Client: The target is a gammaproteobacterial histone acetyltransferase, possibly a single domain: MDIRFKSIDIGTHFFECVAFRRDAYFCSFGTDVGFENSIIGYEALLRQNTLEKGWYYFHIWHKSQLIGQLEFRSFSRSVGTGYVQLIYLIPEYRGLGLGTKLQELIRTQLRDAGCSKAMLCVSRANETALRHYKRSGWEYLFPNPKGKNMDFYQIDL

My starting nanobody is: QVQLVESGGGLAKPGGSLRLSCVATGTLSSNYAAGWYRQAPGKDRELVAEIITGRPPNYADSVKGRFTISRDDAKNAVYLQMSDLKSEDTAVYYCNIVNAPNPDQYPFALEYWGQGTRVTVSS

Computed backbone of the complex, before any changes:
Amino acid sequence: MDIRFKSIDIGTHFFECVAFRRDAYFCSFGTDVGFENSIIGYEALLRQNTLEKGWYYFHIWHKSQLIGQLEFRSFSRSVGTGYVQLIYLIPEYRGLGLGTKLQELIRTQLRDAGCSKAMLCVSRANETALRHYKRSGWEYLFPNPKGKNMDFYQIDL
Amino acid sequence: QVQLVESGGGLAKPGGSLRLSCVATGTLSSNYAAGWYRQAPGKDRELVAEIITGRPPNYADSVKGRFTISRDDAKNAVYLQMSDLKSEDTAVYYCNIVNAPNPDQYPFALEYWGQGTRVTVSS
Repeated sequence: MDIRFKSIDIGTHFFECVAFRRDAYFCSFGTDVGFENSIIGYEALLRQNTLEKGWYYFHIWHKSQLIGQLEFRSFSRSVGTGYVQLIYLIPEYRGLGLGTKLQELIRTQLRDAGCSKAMLCVSRANETALRHYKRSGWEYLFPNPKGKNMDFYQIDL
Repeated sequence: QVQLVESGGGLAKPGGSLRLSCVATGTLSSNYAAGWYRQAPGKDRELVAEIITGRPPNYADSVKGRFTISRDDAKNAVYLQMSDLKSEDTAVYYCNIVNAPNPDQYPFALEYWGQGTRVTVSS
């Protein structure tokens, strides 16, 4: 299955960015209560960060269909470590082995930017994502000090 | 919308002091994290100092004992007191705030970055 990664065209596809985050939010928490507050300022943040070095915002395409979104950066609170904010595929494209291709893109971009490691934060309730991350080589790091059900994971690049 | 405005940068001599300020406009959650990052020419952005709710401040080894981060929640402001400045501290300094209204929402928390304030340390 051939997929393509393109920088997000915010002017054309911001509505899809919101829809994808809403579904990812629901997958993580089982509700969309609080979602609208979580995206206050999101469009302005995307427009600003897209112009800055070290920020990566991609849409994932299969033929003419927009099927997912990646948000990550080549810096974090840890030296030499990138941060993965969002890895999202629409439901119809999950479980098809595409996660490996998404991981390859992220790792390549972060390695090229000089990172030796990457981190992400994931809900313990998102068992499907956790299984995929562990299978991909992500290792538990420590709990998120701000939340009961959230953990940081790390991978060597 | 949350916007961050940094100020206080400028030219300093080695051994001097500067105080950086970052004021956030808009609504922040009570559980936000704040920090300062810097980027020297041709380098990646690196953490300088951060405050995470419920934890002691954290500092890069290169600035420990010289820099102090503080936060004023009533003013939505974050400060970096810089003392004993060195030429290696020359960089653009960026304020960062992570607004996470619910701790369990952290993977979807928005990170806000200011436009940066330049600090130049030269003899």

Where does it sit?

Consultant: Its CDR3 loop runs past the target's helical Tyr25, Phe29 and Tyr42, strand residues Arg73 and Met150, and the loop around Lys146. CDR2 and the framework also make contact. Every structure and binding verdict here is computed, not measured. Numbering is sequential along each chain, without an antibody scheme.

Client: What about tyrosine in place of the binder's Gln105, in CDR3?

Consultant: That is predicted to be harmful. Glutamine hydrogen-bonds to target Tyr25 and the Gly34 backbone. A rigid ring may not reproduce this, though the variant has no reliable pose to inspect.

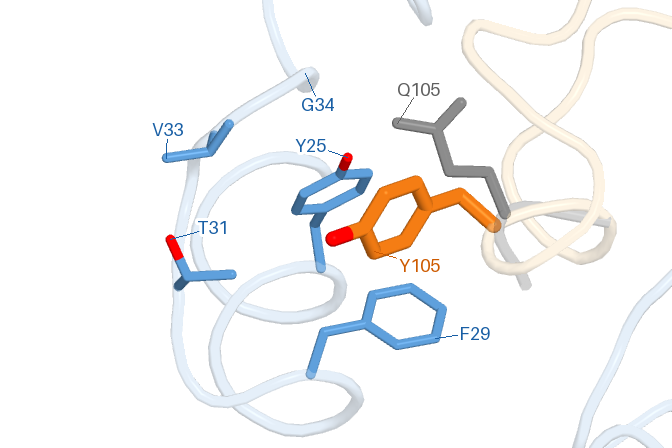
Tyrosine in place of Gln105 near target Tyr25 and Gly34, with the old side chain gray, the new orange and target residues blue. Only one of the repeated predictions is pictured each time, with dashes for its possible hydrogen bonds; the description keeps to bonds found in a majority of the models.

Client: Phenylalanine in place of Gln105, aspartate in place of Phe108 and tryptophan in place of Leu110?

Consultant: The modelled interaction gets weaker, and the placement is uncertain. Phe108 lies against target Tyr25 and Phe29, and Leu110 against Ile39 and Tyr42. Charge or extra bulk may suit these greasy patches poorly, but no change is isolated.

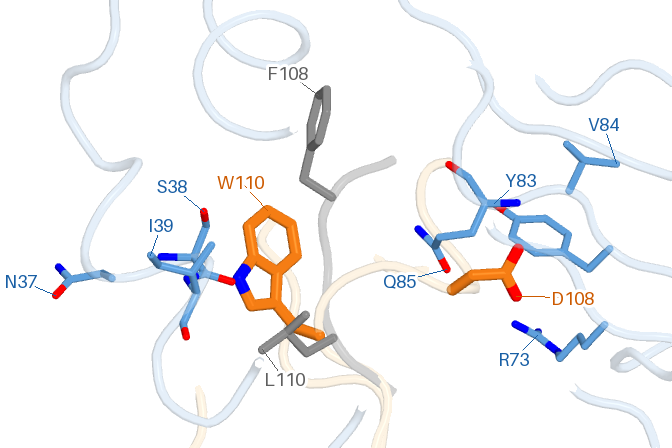
Aspartate at 108 and tryptophan at 110, overlaid on the parent's pose near target Ile39 and Gln85.

Client: Arginine in place of Pro103, glutamate in place of Asp104 and alanine in place of Pro107?

Consultant: This variant is predicted to bind better and becomes the parent sequence. CDR3 positions 103 and 104, previously just grazing the target, now engage its Lys148 through a backbone hydrogen bond and a salt bridge respectively. Ala107 gives up a backbone bond to target Gln85 but touches Cys121. The changes share the credit.

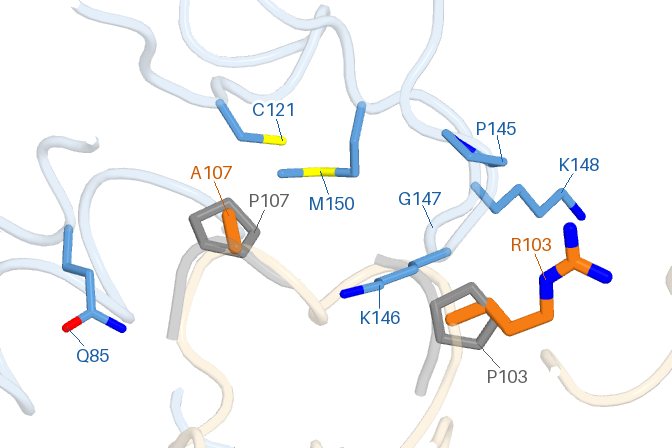
Arginine at 103 and alanine at 107, with target Lys148, Cys121 and Met150.

Client: Aspartate in place of Glu104, histidine in place of Gln105 and proline in place of Ala107?

Consultant: Predicted binding is much worse. The shorter aspartate loses the salt bridge to target Lys148, and histidine lacks glutamine's backbone bond, now made to target Val33. Proline regains the bond to target Gln85, apparently without compensating.

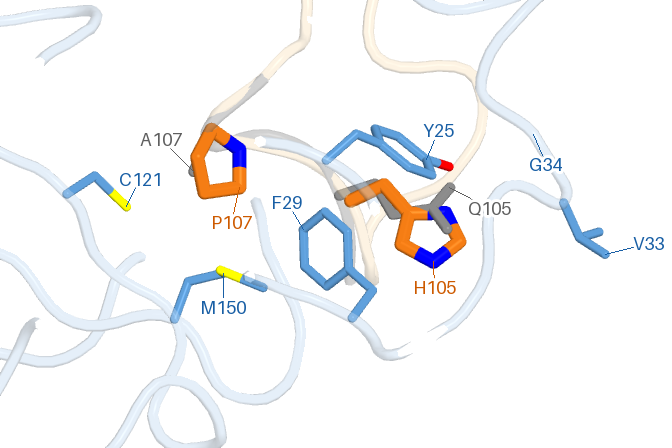
Histidine at 105 and proline at 107, with target Tyr25, Val33 and Met150.

Client: Valine in place of each of Ile52, Arg103 and Glu111, plus asparagine in place of Leu110?

Consultant: The modelled interaction weakens sharply, leaving no trustworthy pose. In the parent, CDR2's Ile52 rests on target Pro145 and Lys146, and Glu111 pairs with target Arg73. Valine cannot form that salt bridge, and asparagine is polar for leucine's patch, but the cause remains unresolved.

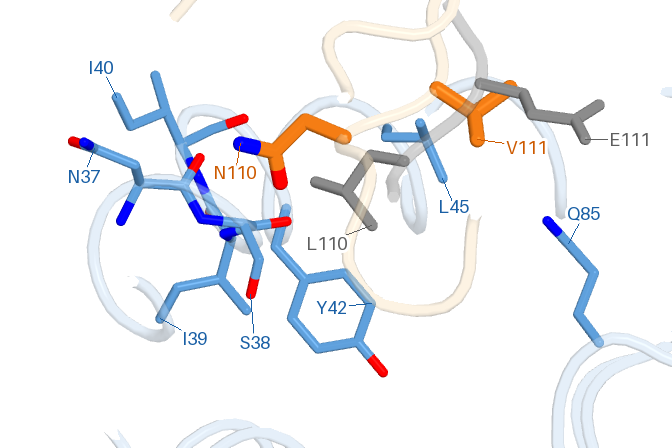
Asparagine at 110 and valine at 111, superimposed on the parent's pose near target Ile39 and Tyr42.

Client: Isoleucine in place of Leu110?

Consultant: It is predicted to bind worse. It keeps target Ile39 and Tyr42 and trades Ser38 for Leu45, while the binder's Gln105 slips off target Phe29. Branching nearer the backbone may shift CDR3.

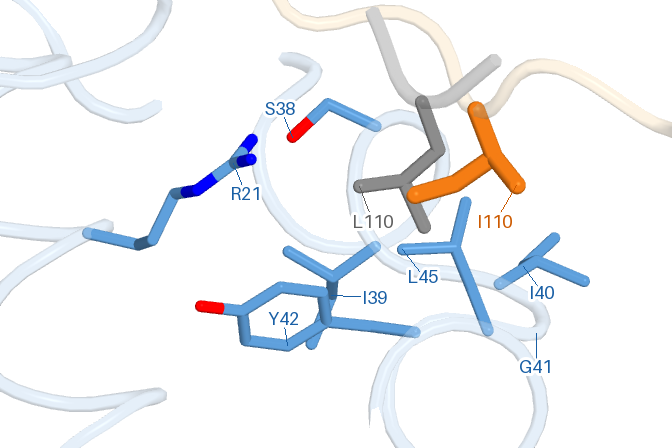
Isoleucine in place of Leu110, beside target Ser38, Ile39, Tyr42 and Leu45.

Client: Asparagine in place of Arg103?

Consultant: That is predicted to be very harmful. The backbone bond to target Lys148 disappears, and the binder's Tyr106 loses target Gly147. Arginine's long side chain may help hold the two loops together.

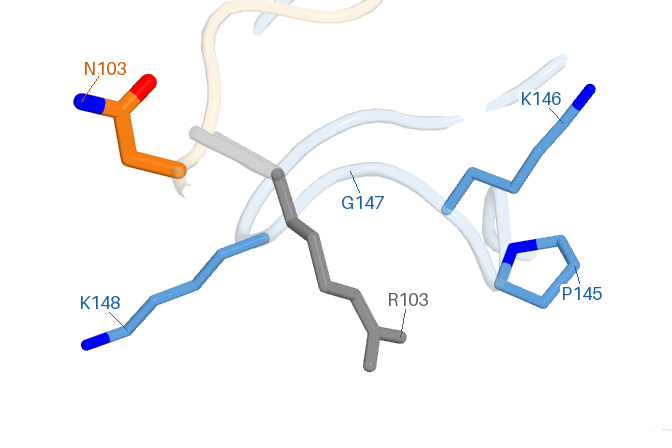
Asparagine in place of Arg103, near target Gly147 and Lys148.

Client: Tyrosine in place of Glu104?

Consultant: The variant is predicted to bind far worse and cannot be placed confidently. Tyrosine has no negative charge to offer target Lys148, which plausibly contributes.

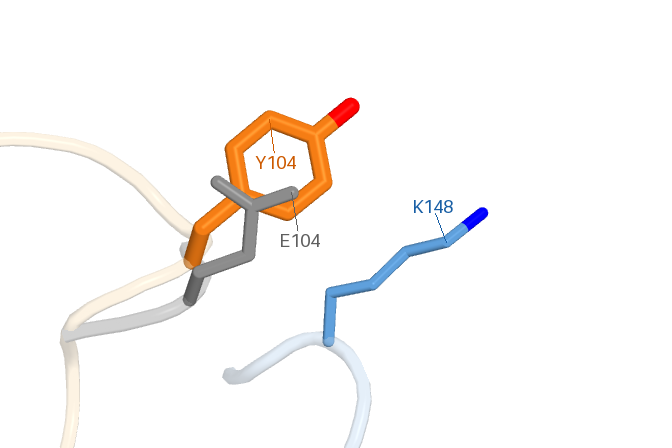
Tyrosine in place of Glu104, with target Lys148.

Client: Valine in place of Phe108?

Consultant: The modelled interaction gets much weaker, with no dependable pose. Valine may be too short to cover target Ala24, Tyr25, Ser28 and Phe29 as the ring does.

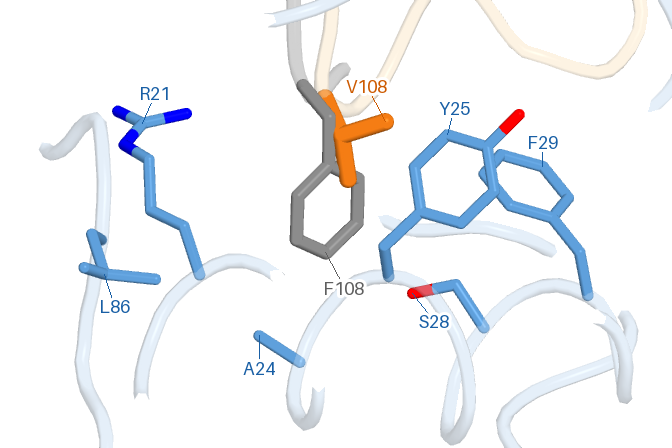
Valine in place of Phe108, near target Ala24, Tyr25 and Phe29.

Client: Aspartate in place of Ile52, phenylalanine in place of Tyr106 and glycine in place of Ala107?

Consultant: Together they are predicted to be harmful. Asp52 gains a salt bridge to target Lys146 but leaves Pro145. Phe106 loses target Gly147, and glycine, lacking a side chain, hardly reaches target Met150. The lost packing may outweigh the new charge pair.

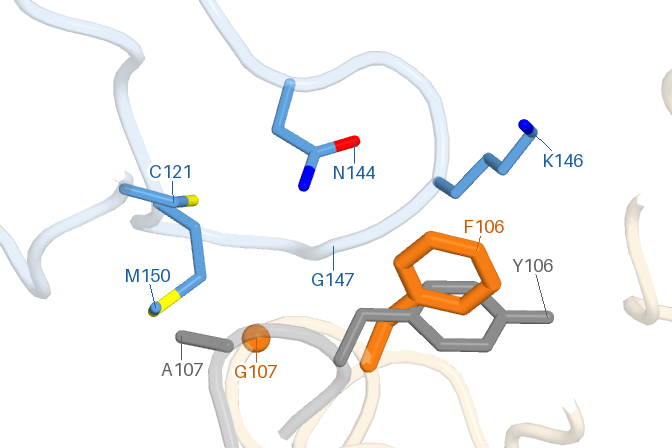
Phenylalanine at 106 and glycine at 107, with target Lys146, Gly147 and Met150.

Client: Leucine in place of Phe108?

Consultant: This change is predicted to be helpful, and the parent sequence now carries it. Leucine keeps the backbone bond to target Arg21 and contact with Ala24, Tyr25 and Phe29, dropping Ser28. It reaches farther than valine, but the contacts don't explain its advantage over phenylalanine.

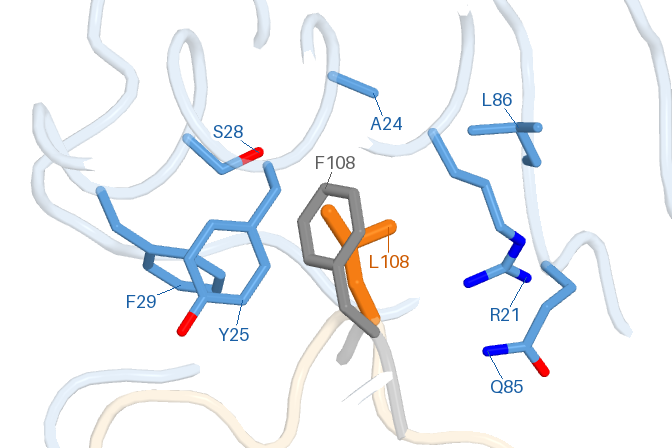
Leucine in place of Phe108, with target Arg21, Ala24, Tyr25 and Phe29.

Client: Leucine in place of Arg55, serine in place of Arg103, asparagine in place of Glu104 and tryptophan in place of Gln105?

Consultant: Expect much weaker binding. CDR2's position 55 loses its hydrogen bond to the target's Pro145 backbone, positions 103 and 104 let go of target Lys148, and tryptophan keeps target Tyr25 but loses Phe29 and Val33. Any of these could matter.

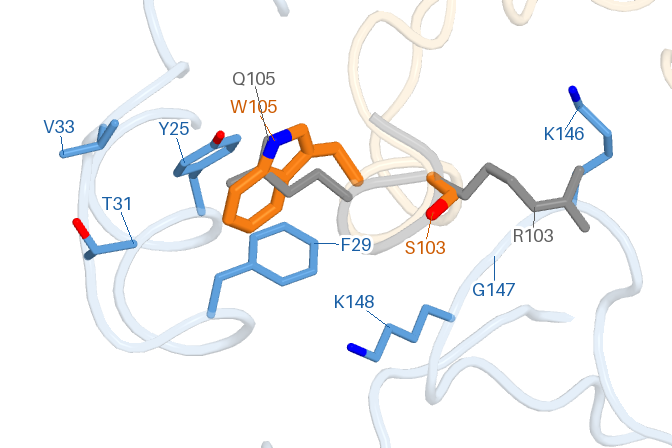
Tryptophan at 105 and serine at 103, near target Tyr25, Phe29 and Lys148.

Client: Aspartate in place of Gln105?

Consultant: Modelled binding becomes far weaker. Aspartate still hydrogen-bonds to target Tyr25 but loses the Val33 backbone, perhaps because it is shorter and lacks glutamine's hydrogen-bond donor. The binder's Leu108 also leaves target Phe29.

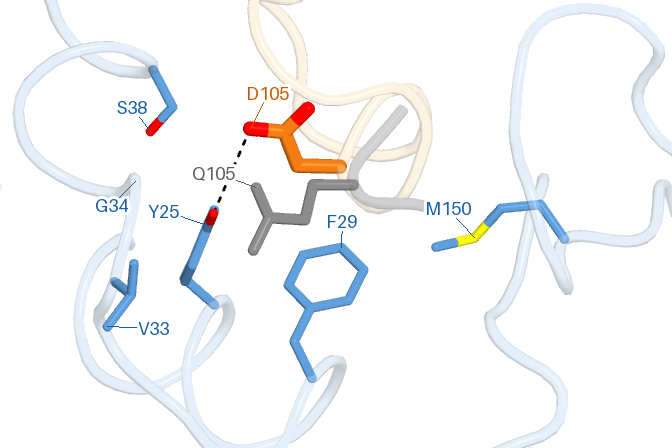
Aspartate in place of Gln105, with target Tyr25, Phe29 and Val33.

Client: Tyrosine in place of both Asn58 and Arg103, with leucine in place of Ala107?

Consultant: The combination is predicted to be very harmful, and its pose is unresolved. CDR2's Asn58 only brushes target Arg77 in the parent. Losing arginine or crowding target Cys121 and Met150 with leucine are possible, unseparated causes.

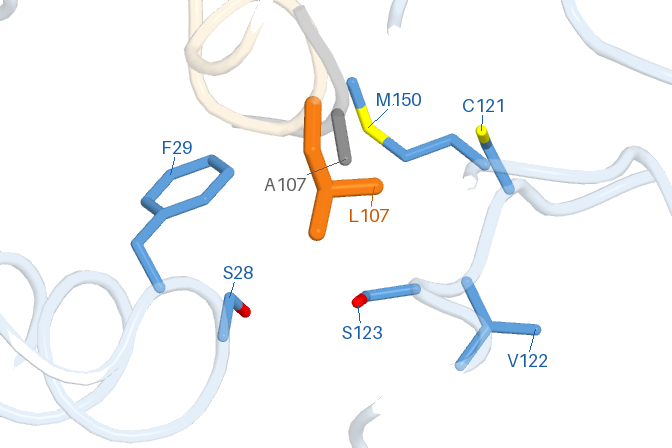
Leucine in place of Ala107, near target Cys121 and Met150.

Client: Arginine in place of both Tyr32 and Thr53, phenylalanine in place of Arg55 and tyrosine in place of Leu108?

Consultant: The modelled interaction gets stronger, making this the parent sequence. Positions 32 in CDR1 and 53 in CDR2 make no lasting contact before or after. Phe55 rests on target Pro145 without arginine's hydrogen bond. Tyr108 trades target Phe29 for Leu86, while the binder's Ala107 picks up Phe29. No single change can claim the gain.

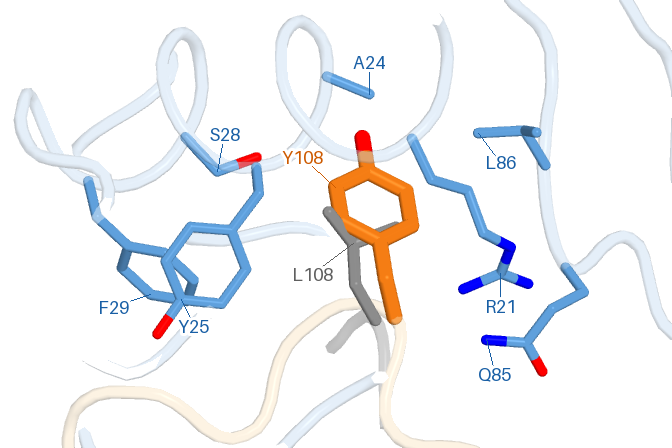
Tyrosine in place of Leu108, with target Tyr25, Phe29 and Leu86.

Client: Which design is best overall?

Consultant: That last variant, predicted to bind far better than the start, with moderate confidence in its interface: QVQLVESGGGLAKPGGSLRLSCVATGTLSSNRAAGWYRQAPGKDRELVAEIIRGFPPNYADSVKGRFTISRDDAKNAVYLQMSDLKSEDTAVYYCNIVNAPNREQYAYALEYWGQGTRVTVSS

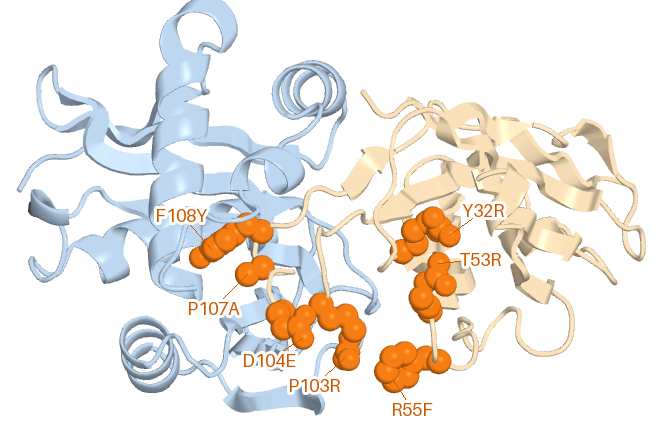
The final complex, target pale blue and binder pale orange, with side chains differing from the start as orange spheres.

Client: What does this target want from a binder?

Consultant: The predictions favor a CDR3 with long, charged Arg103 and Glu104 at target Lys148, and Gln105 bridging target Tyr25 and the Val33 backbone. They favor a sizeable hydrophobic or aromatic residue at 108 against target Ala24 and Tyr25, and leucine at 110 against target Ile39 and Tyr42. Tyr106 and small Ala107 accompany these, with less direct evidence.

Around them, the binder's Glu111 and Glu50 pair with target Arg73 and Arg77, Ile52 and Phe55 cover target Pro145, and framework Trp113 meets target Trp55 and Phe75. The predictions argue against asparagine at 103, tyrosine at 104, rings or aspartate at 105, valine at 108 and isoleucine at 110.